Antibody variants against a Deinococcus N-acetyltransferase domain

This site on an N-acetyltransferase domain-containing protein from Deinococcus mixes nonpolar surface with arginines, acidic side chains and exposed backbone. An antibody has to cover the greasy parts while giving the polar groups partners to replace the water they lose. All structures and binding outcomes here were computed, and none came from an assay.

Target: MYVGFLASTQGGEVVAGAGLLVLEWGPSRGDPQPYRARVVNIWTHPDWRRQGLAREGVLACLDAARQRGVTRLSLGTTAAAQGLYASLGFRGSATEMTLVL

Starting Fv: VH: DVQLQESGPSLVKPSQTLSLTCSVTGDVNTWSAWSWIRKFPGNRLEYMGYVYFNGGTDYNPSLKSRISITRDTSKNQYYLDLNSVTTEDTATYYCANTLGYYWGQGTLVTVSA VL: DIVLTQSPATLSVTPGNSVSLSCRASQSVDDFLHWYQQKSHESPRLLIKYADDRMSGIPSRFSGSGSGTDFTLSINSVETEDFGMYFCQQNLYYPFTFGGGTKLEIK

Here is the predicted structure of the unmutated complex.
């Protein structure tokens, strides 16, 4: 399940976005609820960067996850954004691996 | 162009609730978030809290039991309620957007008996 | 809470001279450090966002630098209209906080 948010100017130009992907993960040790969420598609139009829009988008995703009873979220980050996400409570992990086929 | 205007009483008695309104005209985008900030005598600024575009709020922990920020998006108005005020709450109160691009003119609220 | 320490508290300068105002954070705020000017009886005005990004309409004599914990606002060739209070503000960690301010006054 995907929940998307778009920021628009009064003229209707889309300038930022954020998304929440809710996944059926299955129950895990210490967490019987079966859902996880991933924050995805965080972007800001270049002319609108450095105005706090990424923070607002992530906060909206956190709210949407809470409303659905989801307690665990993840995201991928750039080096430049790590400080912001850490300030919101995200912690890094060294254990995630990827494969391109 | 975006303009902000604070309104409300300039004098409040101790133990009462301070209630202010921020009226916003012009808007820059649909993710706009609005904040309340106060300036004490002696030039100390305090960030009180803010309301997100989806209605969520974050409050300064120093105020968390006394503060409420609400909104009426149909009127483009944002409200501050500060309960149980004392003379130490005497300050100039500003509304602003969260990054501080736009500020109201400020309103002085004096708390005295 | 993140404490922002501004120094000096007061800076007296003859117009035409250049000055630097310091802001030091109690822990890293990356580049989430912003500078405001406030003249008597006016609202704060955002000068520099994100340490070094000068706002549109702000004269080029204003510049910001720094990251992490140490930040500087520089004013080259101070003009009489520049006198007033200067505040730094961080918005990385909640609650957001302001520095105690630097008063820029005529010498």
């Amino acid at each position: 399940m995907y929940v998307g948010f778009l920021a628009s100017t009064q003229g209707g130009e889309v300038v930022a976005g954020a998304g929440l992907l809710v996944l059926e993960w299955g129950p895990s040790r210490g967490d019987p609820q079966p859902y996880r969420a991933r924050v995805v598609n965080i972007w800001t139009h270049p002319d609108w960067r450095r105005q706090g829009l990424a923070r607002e988008g992530v906060l909206a995703c956190l709210d949407a996850a809470r409303q659905r009873g989801v307690t665990r979220l993840s995201l991928g980050t750039t080096a430049a954004a790590q400080g912001l996400y850490a300030s919101l409570g995200f912690r890094g992990s060294a254990t995630e691996m990827t494969l391109v086929l | 162009d975006v303009q902000l205007q604070e309104s409300g009483p300039s004098l409040v008695k101790p133990s009462q609730t301070l209630s202010l309104t921020c009226s916003v005209t012009g808007d820059v985008n649909t993710w706009s978030a609005w904040s309340w900030i106060r300036k004490f005598p002696g030039n100390r600024l305090e960030y009180m809290g803010y309301v997100y575009f989806n209605g969520g709020t974050d409050y300064n922990p120093s105020l968390k039991s006394r503060i409420s920020i609400t909104r009426d998006t149909s009127k483009n108005q944002y409200y501050l309620d500060l309960n149980s005020v004392t003379t130490e709450d005497t300050a100039t109160y500003y509304c602003a957007n969260t990054l501080g691009y736009y500020w109201g003119q400020g309103t002085l609220v004096t708390v005295s008996a | 809470d993140i404490v922002l320490t501004q120094s000096p508290a007061t800076l007296s300068v003859t117009p035409g001279n250049s000055v630097s105002l310091s802001c030091r954070a109690s822990q890293s705020v990356d580049d989430f450090l912003h500078w405001y000017q406030q003249k008597s009886h006016e609202s704060p005005r955002l000068l520099i966002k994100y340490a070094d990004d000068r706002m549109s309409g702000i004269p080029s004599r204003f510049s910001g630098s720094g990251s992490g914990t140490d930040f500087t606002l520089s004013i080259n060739s101070v003009e009489t209209e520049d006198f007033g209070m200067y505040f730094c503000q961080q918005n990385l960690y909640y609650p957001f906080t302001f520095g105690g301010g630097t008063k820029l006054e005529i010498k």

Numbering runs sequentially along each chain, without an antibody scheme. Each design was made from, and compared with, the parent sequence, meaning the best one up to that point.

The first design was heavy-chain Asn29Val, in CDR-H1, where the asparagine rested against target Trp48. It ranked far worse. No reliable pose emerged, but a β-branched side chain may have fitted this loop poorly.

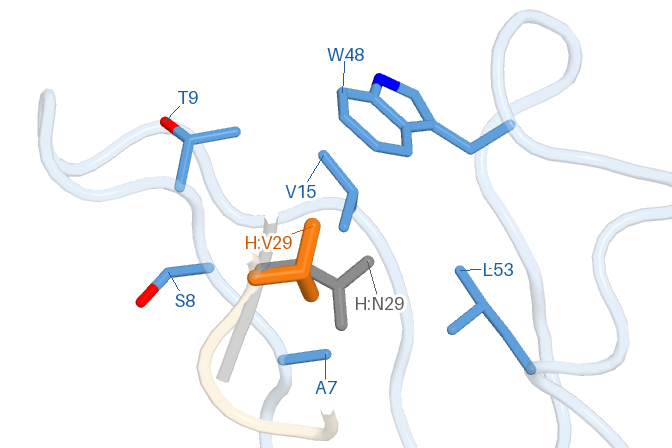
Heavy-chain Asn29Val, with the old side chain gray, the new one orange and target residues, including Ser8, Trp48 and Leu53, blue. Only one of the repeated predictions is pictured each time, with dashes for its possible hydrogen bonds; the description keeps to bonds found in a majority of the models.

Heavy-chain Thr98Val changed a CDR-H3 residue that only grazed target Glu56. The design underperformed badly in silico and could not be placed with confidence. Valine is nearly threonine's shape, so the missing hydroxyl may have mattered, perhaps for holding the loop.

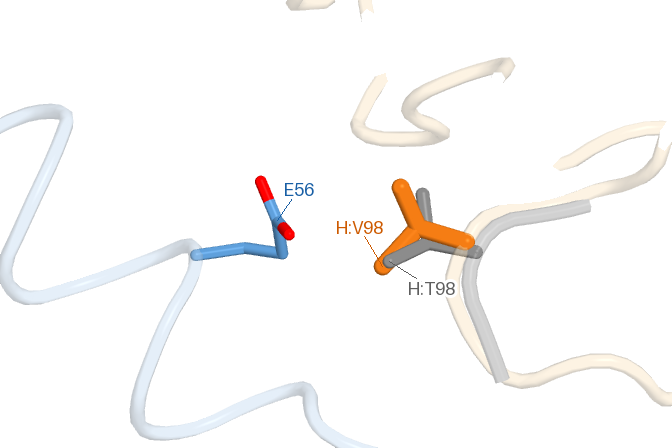
Heavy-chain Thr98Val laid onto the parent's pose, beside target Glu56.

Heavy-chain Phe53Pro replaced a CDR-H2 ring lying against Glu56 and Ala60 of a target helix. The modelled interface deteriorated sharply, leaving no dependable pose. Proline offers less packing surface and restricts the backbone, and either could have been responsible.

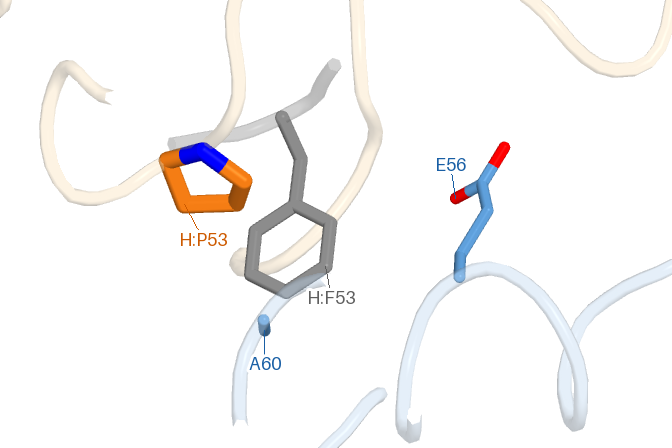
Heavy-chain Phe53Pro with target Glu56 and Ala60.

In CDR-L3, light-chain Phe96Trp enlarged a ring that contacted target Arg55. This swap was predicted to weaken binding greatly. Its contacts were too uncertain to read, though the indole may have needed more room than was available.

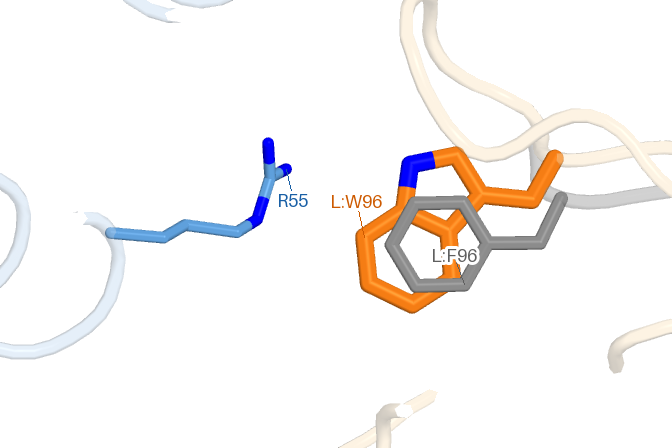
Light-chain Phe96Trp with target Arg55.

Light-chain Asp52Glu lengthened a CDR-L2 acid that formed a salt bridge with target Arg50. It ranked far below the parent sequence and gave no trustworthy pose. Since the charge was preserved, aspartate's reach or its effect on loop shape probably mattered.

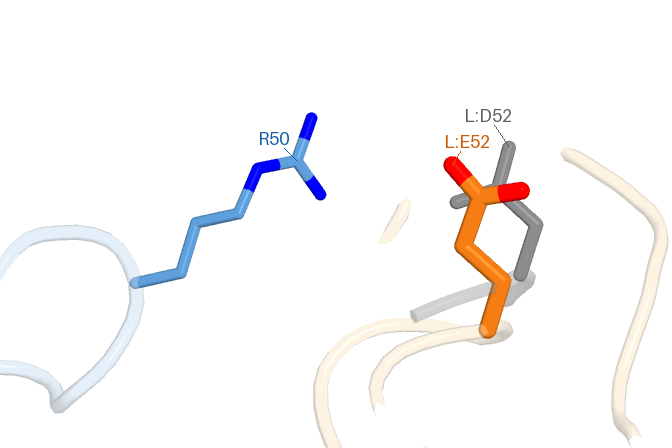
Light-chain Asp52Glu with target Arg50.

Heavy-chain Asn29Leu + light-chain Phe32Leu altered residues that lay against target Trp48 and Leu84, respectively. The pair underperformed severely in silico, with no clear binding mode. Neither swap was isolated, although the result, like that with valine, fitted a need for asparagine's polar amide at heavy-chain 29.

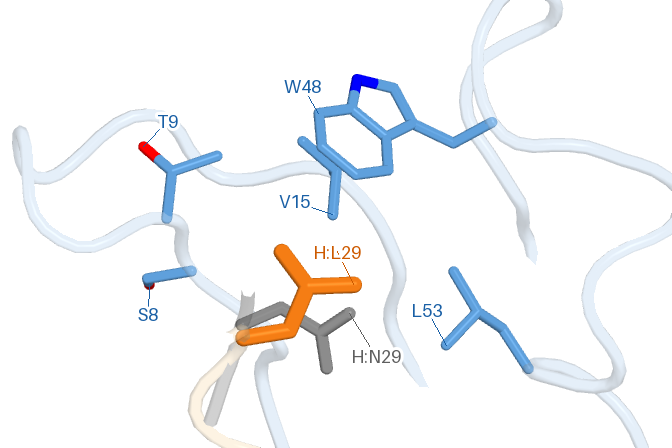
Heavy-chain Asn29Leu with target residues including Ser8, Trp48 and Leu53.

Light-chain Asn91Tyr put a ring at a CDR-L3 position that just brushed target Arg55. The ranking was far worse, and the complex could not be modelled reliably. Tyrosine may have crowded the neighbouring loops, as the small original contact hardly explained the loss.

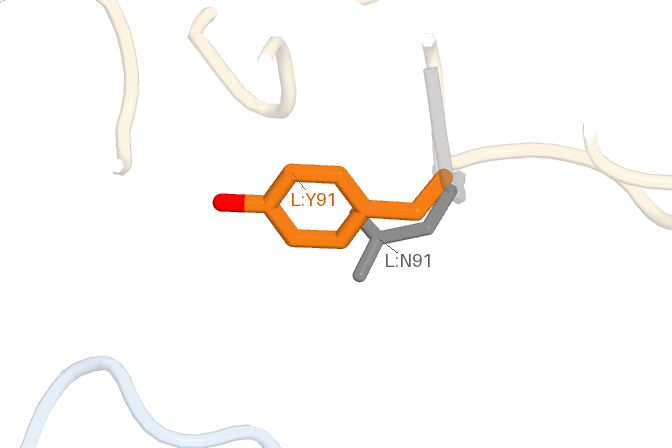
Light-chain Asn91Tyr laid onto the parent's pose.

Heavy-chain Leu99Gln + light-chain Phe32Tyr added polarity to residues that packed against target Gln51 and Leu84, respectively. This design ranked better and became the parent sequence. The glutamine kept the Gln51 contact, while the tyrosine only skimmed Leu84. An amide plausibly suited the polar Gln51 better than leucine had, but this design alone could not separate the swaps.

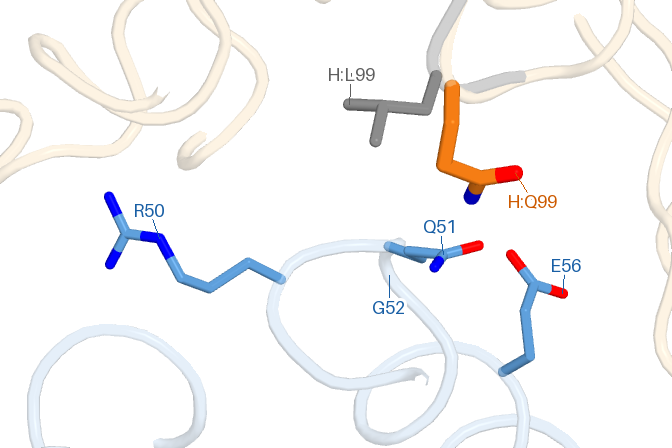
Heavy-chain Leu99Gln with target Arg50, Gln51, Gly52 and Glu56.

Next came heavy-chain Trp31Leu + light-chain Tyr93Asn. The tryptophan nestled among target strand residues Phe5, Leu6, Ala7, Ala16, Gly17 and Ala18 and helix residues Leu53 and Gly57, while the tyrosine leaned on target Ser87. Predicted binding weakened drastically, and no credible pose remained. Leucine probably could not fill the indole's broad nonpolar niche, though the light-chain swap may have contributed.

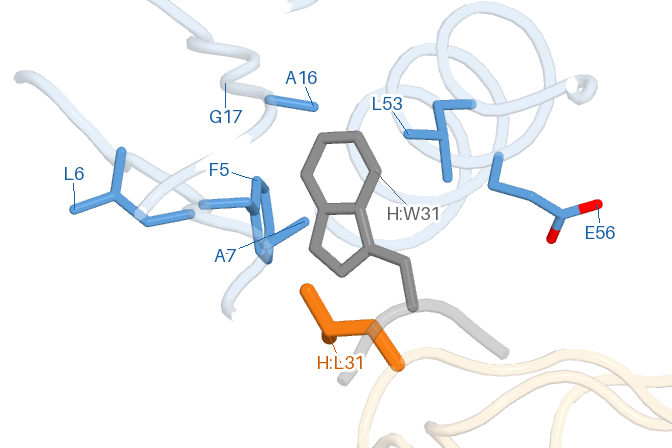
Heavy-chain Trp31Leu laid onto the parent's pose, with target residues including Phe5, Leu6, Ala7 and Leu53.

Heavy-chain Tyr101Gln replaced a CDR-H3 ring that also sat against target Gln51. It outperformed the parent sequence in silico and was carried forward. The new glutamine hardly reached Gln51, but heavy-chain Val28 gained a contact with target Trp48. Removing the ring may have let the heavy chain settle more comfortably.

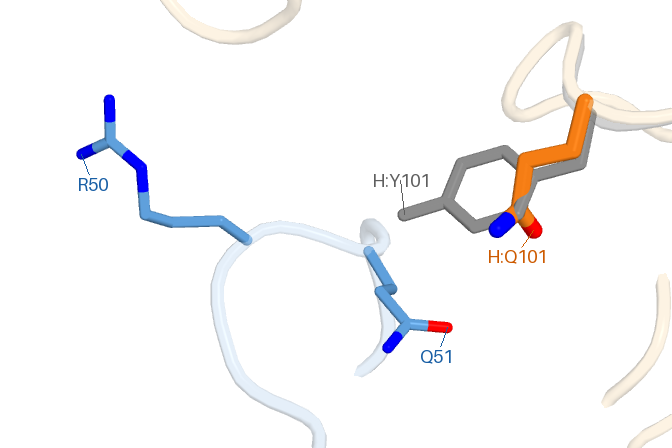
Heavy-chain Tyr101Gln with target Arg50 and Gln51.

Light-chain Tyr50Ser shrank a CDR-L2 residue that lay against target Arg50 and hydrogen-bonded to it through its own backbone. The modelled interface deteriorated. Serine retained both interactions and added a hydrogen bond to the arginine's backbone, so the contacts alone did not explain the drop. Perhaps the ring covered the arginine more fully.

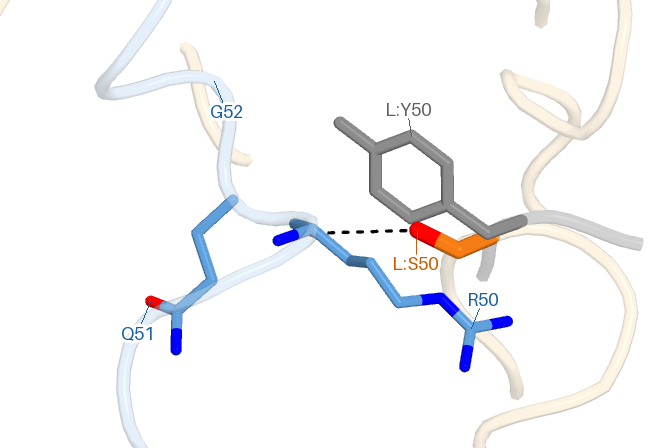
Light-chain Tyr50Ser with target Arg50, Gln51 and Gly52.

Light-chain Tyr32Phe restored the starting CDR-L1 residue where tyrosine had made only glancing contact with target Leu84. The ranking was essentially unchanged, and the parent sequence kept tyrosine. Phenylalanine packed against Leu84 again, apparently to little effect. This suggested that heavy-chain Leu99Gln had supplied the gain in the earlier pair.

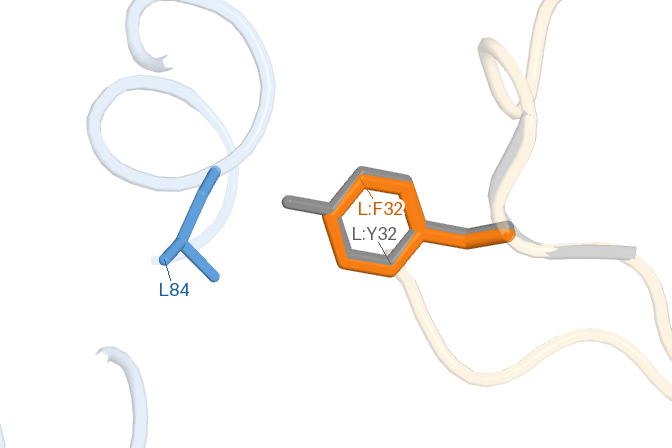
Light-chain Tyr32Phe with target Leu84.

Heavy-chain Tyr52Arg put a positive charge where a CDR-H2 ring had met target Leu59. The swap was predicted to strengthen binding and joined the parent sequence. Arginine preserved the Leu59 packing and formed a salt bridge with target Asp63, a helical turn away. That pairing presumably outweighed any repulsion from nearby target Arg66.

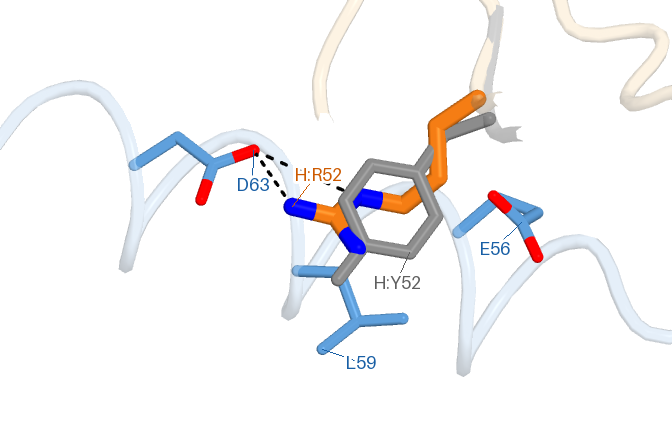
Heavy-chain Tyr52Arg with target Glu56, Leu59 and Asp63.

Heavy-chain Thr30Ser trimmed a CDR-H1 residue that packed against target Ser8 and hydrogen-bonded to its backbone through both main chain and hydroxyl. It ranked about level and was not kept. Serine held those bonds but lost the packing, and light-chain Tyr50 lost a hydrogen bond to the backbone of target Gly52. The threonine methyl therefore seemed dispensable.

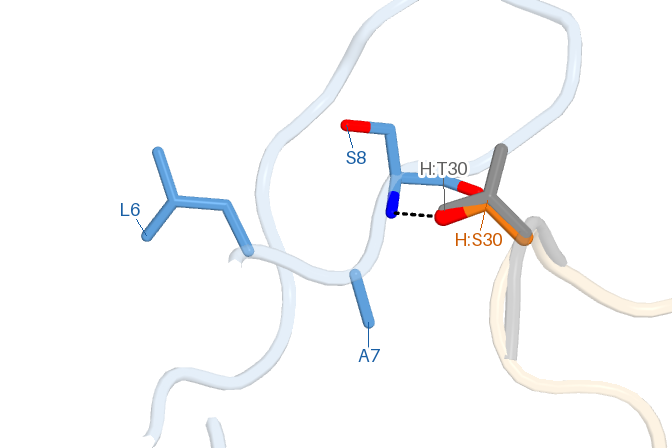
Heavy-chain Thr30Ser with target Leu6, Ala7 and Ser8.

Light-chain Asp53Glu extended another acid paired with target Arg50. Predicted binding stayed much the same, and the parent sequence stood. The salt bridge survived, although the bond from light-chain Tyr50 to target Gly52 again disappeared. This position apparently had more room for a longer acid than light-chain 52.

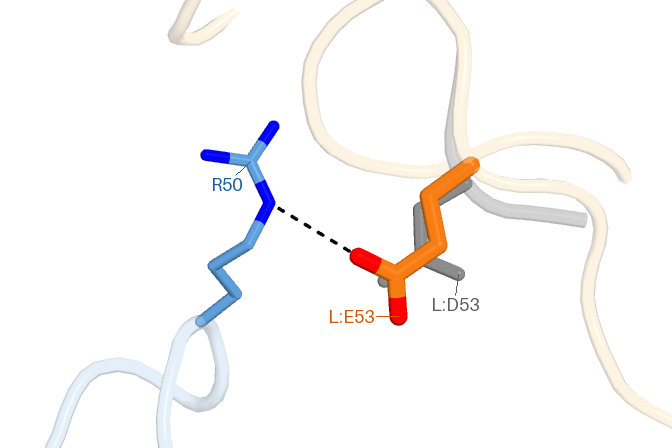
Light-chain Asp53Glu with target Arg50.

Light-chain Tyr50Asp replaced the tyrosine that packed against target Arg50 and hydrogen-bonded with both that residue and the Gly52 backbone. The design ranked worse. Aspartate still touched Arg50 and formed a salt bridge with it, but those hydrogen bonds vanished and light-chain Asp52 lost its own bridge. The acids may have competed for the arginine, and, as with serine, the ring's coverage was gone.

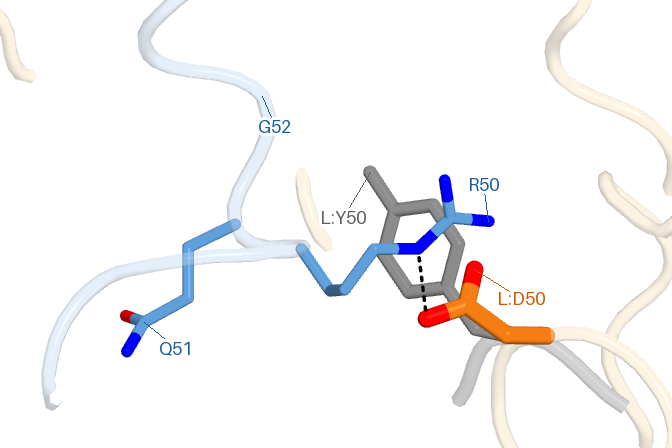
Light-chain Tyr50Asp with target Arg50, Gln51 and Gly52.

Heavy-chain Phe53Leu + light-chain Tyr32Asp removed the ring lying on target Glu56 and Ala60 and the one skimming target Leu84. The modelled interface deteriorated greatly. Neither new residue kept a consistent hold on the target, while heavy-chain Trp31 picked up contact with Glu56. Lost aromatic packing at heavy-chain 53 would also fit the proline result, but a charge near Leu84 could have been costly too.

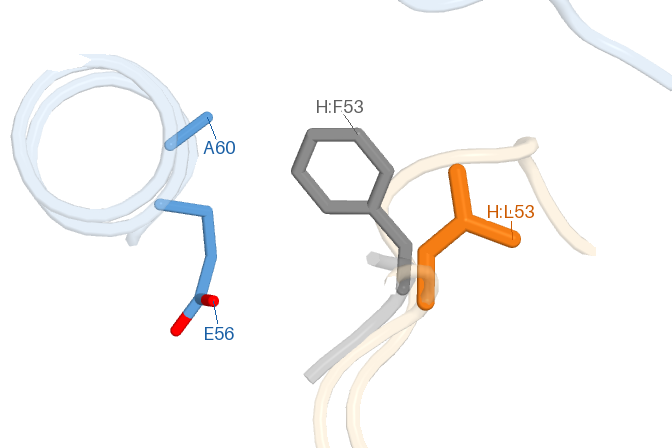
Heavy-chain Phe53Leu with target Glu56 and Ala60.

The best design overall carried heavy-chain Tyr52Arg + Leu99Gln + Tyr101Gln and light-chain Phe32Tyr. It ranked far better than the start, with moderate confidence in its predicted interface.

Final Fv: VH: DVQLQESGPSLVKPSQTLSLTCSVTGDVNTWSAWSWIRKFPGNRLEYMGYVRFNGGTDYNPSLKSRISITRDTSKNQYYLDLNSVTTEDTATYYCANTQGQYWGQGTLVTVSA VL: DIVLTQSPATLSVTPGNSVSLSCRASQSVDDYLHWYQQKSHESPRLLIKYADDRMSGIPSRFSGSGSGTDFTLSINSVETEDFGMYFCQQNLYYPFTFGGGTKLEIK

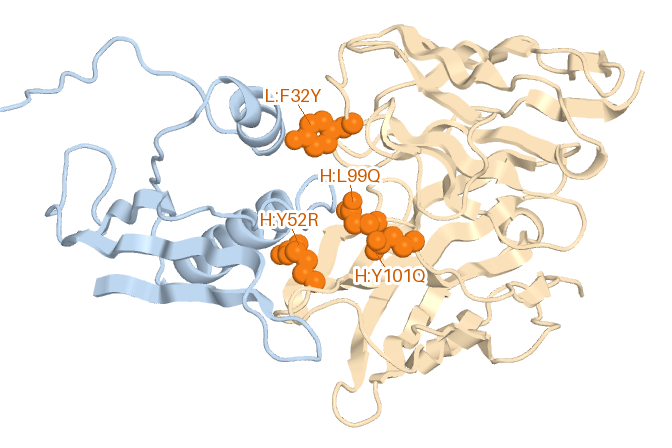
The whole final complex, with the target pale blue, the antibody pale orange and side chains that differ from the start as orange spheres.

On the heavy chain, the predictions favored tryptophan at 31 for the target's nonpolar niche and phenylalanine at 53 against its helix, although the evidence for tryptophan came from its contacts and a paired swap. They also favored asparagine at 29, a small hydroxyl side chain at 30 for the backbone of target Ser8, and arginine at 52 to span target Leu59 and Asp63. In CDR-H3 they preferred threonine at 98 and glutamines at 99 and 101, near target Gln51.

On the light chain, the predictions favored surrounding target Arg50 with acids at 31, 52 and 53 and a tyrosine at 50. Position 52 did best as aspartate, whereas 53 accepted either acid and 32 accepted phenylalanine or tyrosine. CDR-L3 met target Arg55 and Ser87 through packing and backbone hydrogen bonds. The changes to avoid, by these models, were added bulk at light-chain 91 or 96, small replacements for light-chain Tyr50, aliphatic residues at heavy-chain 29 and proline at heavy-chain 53.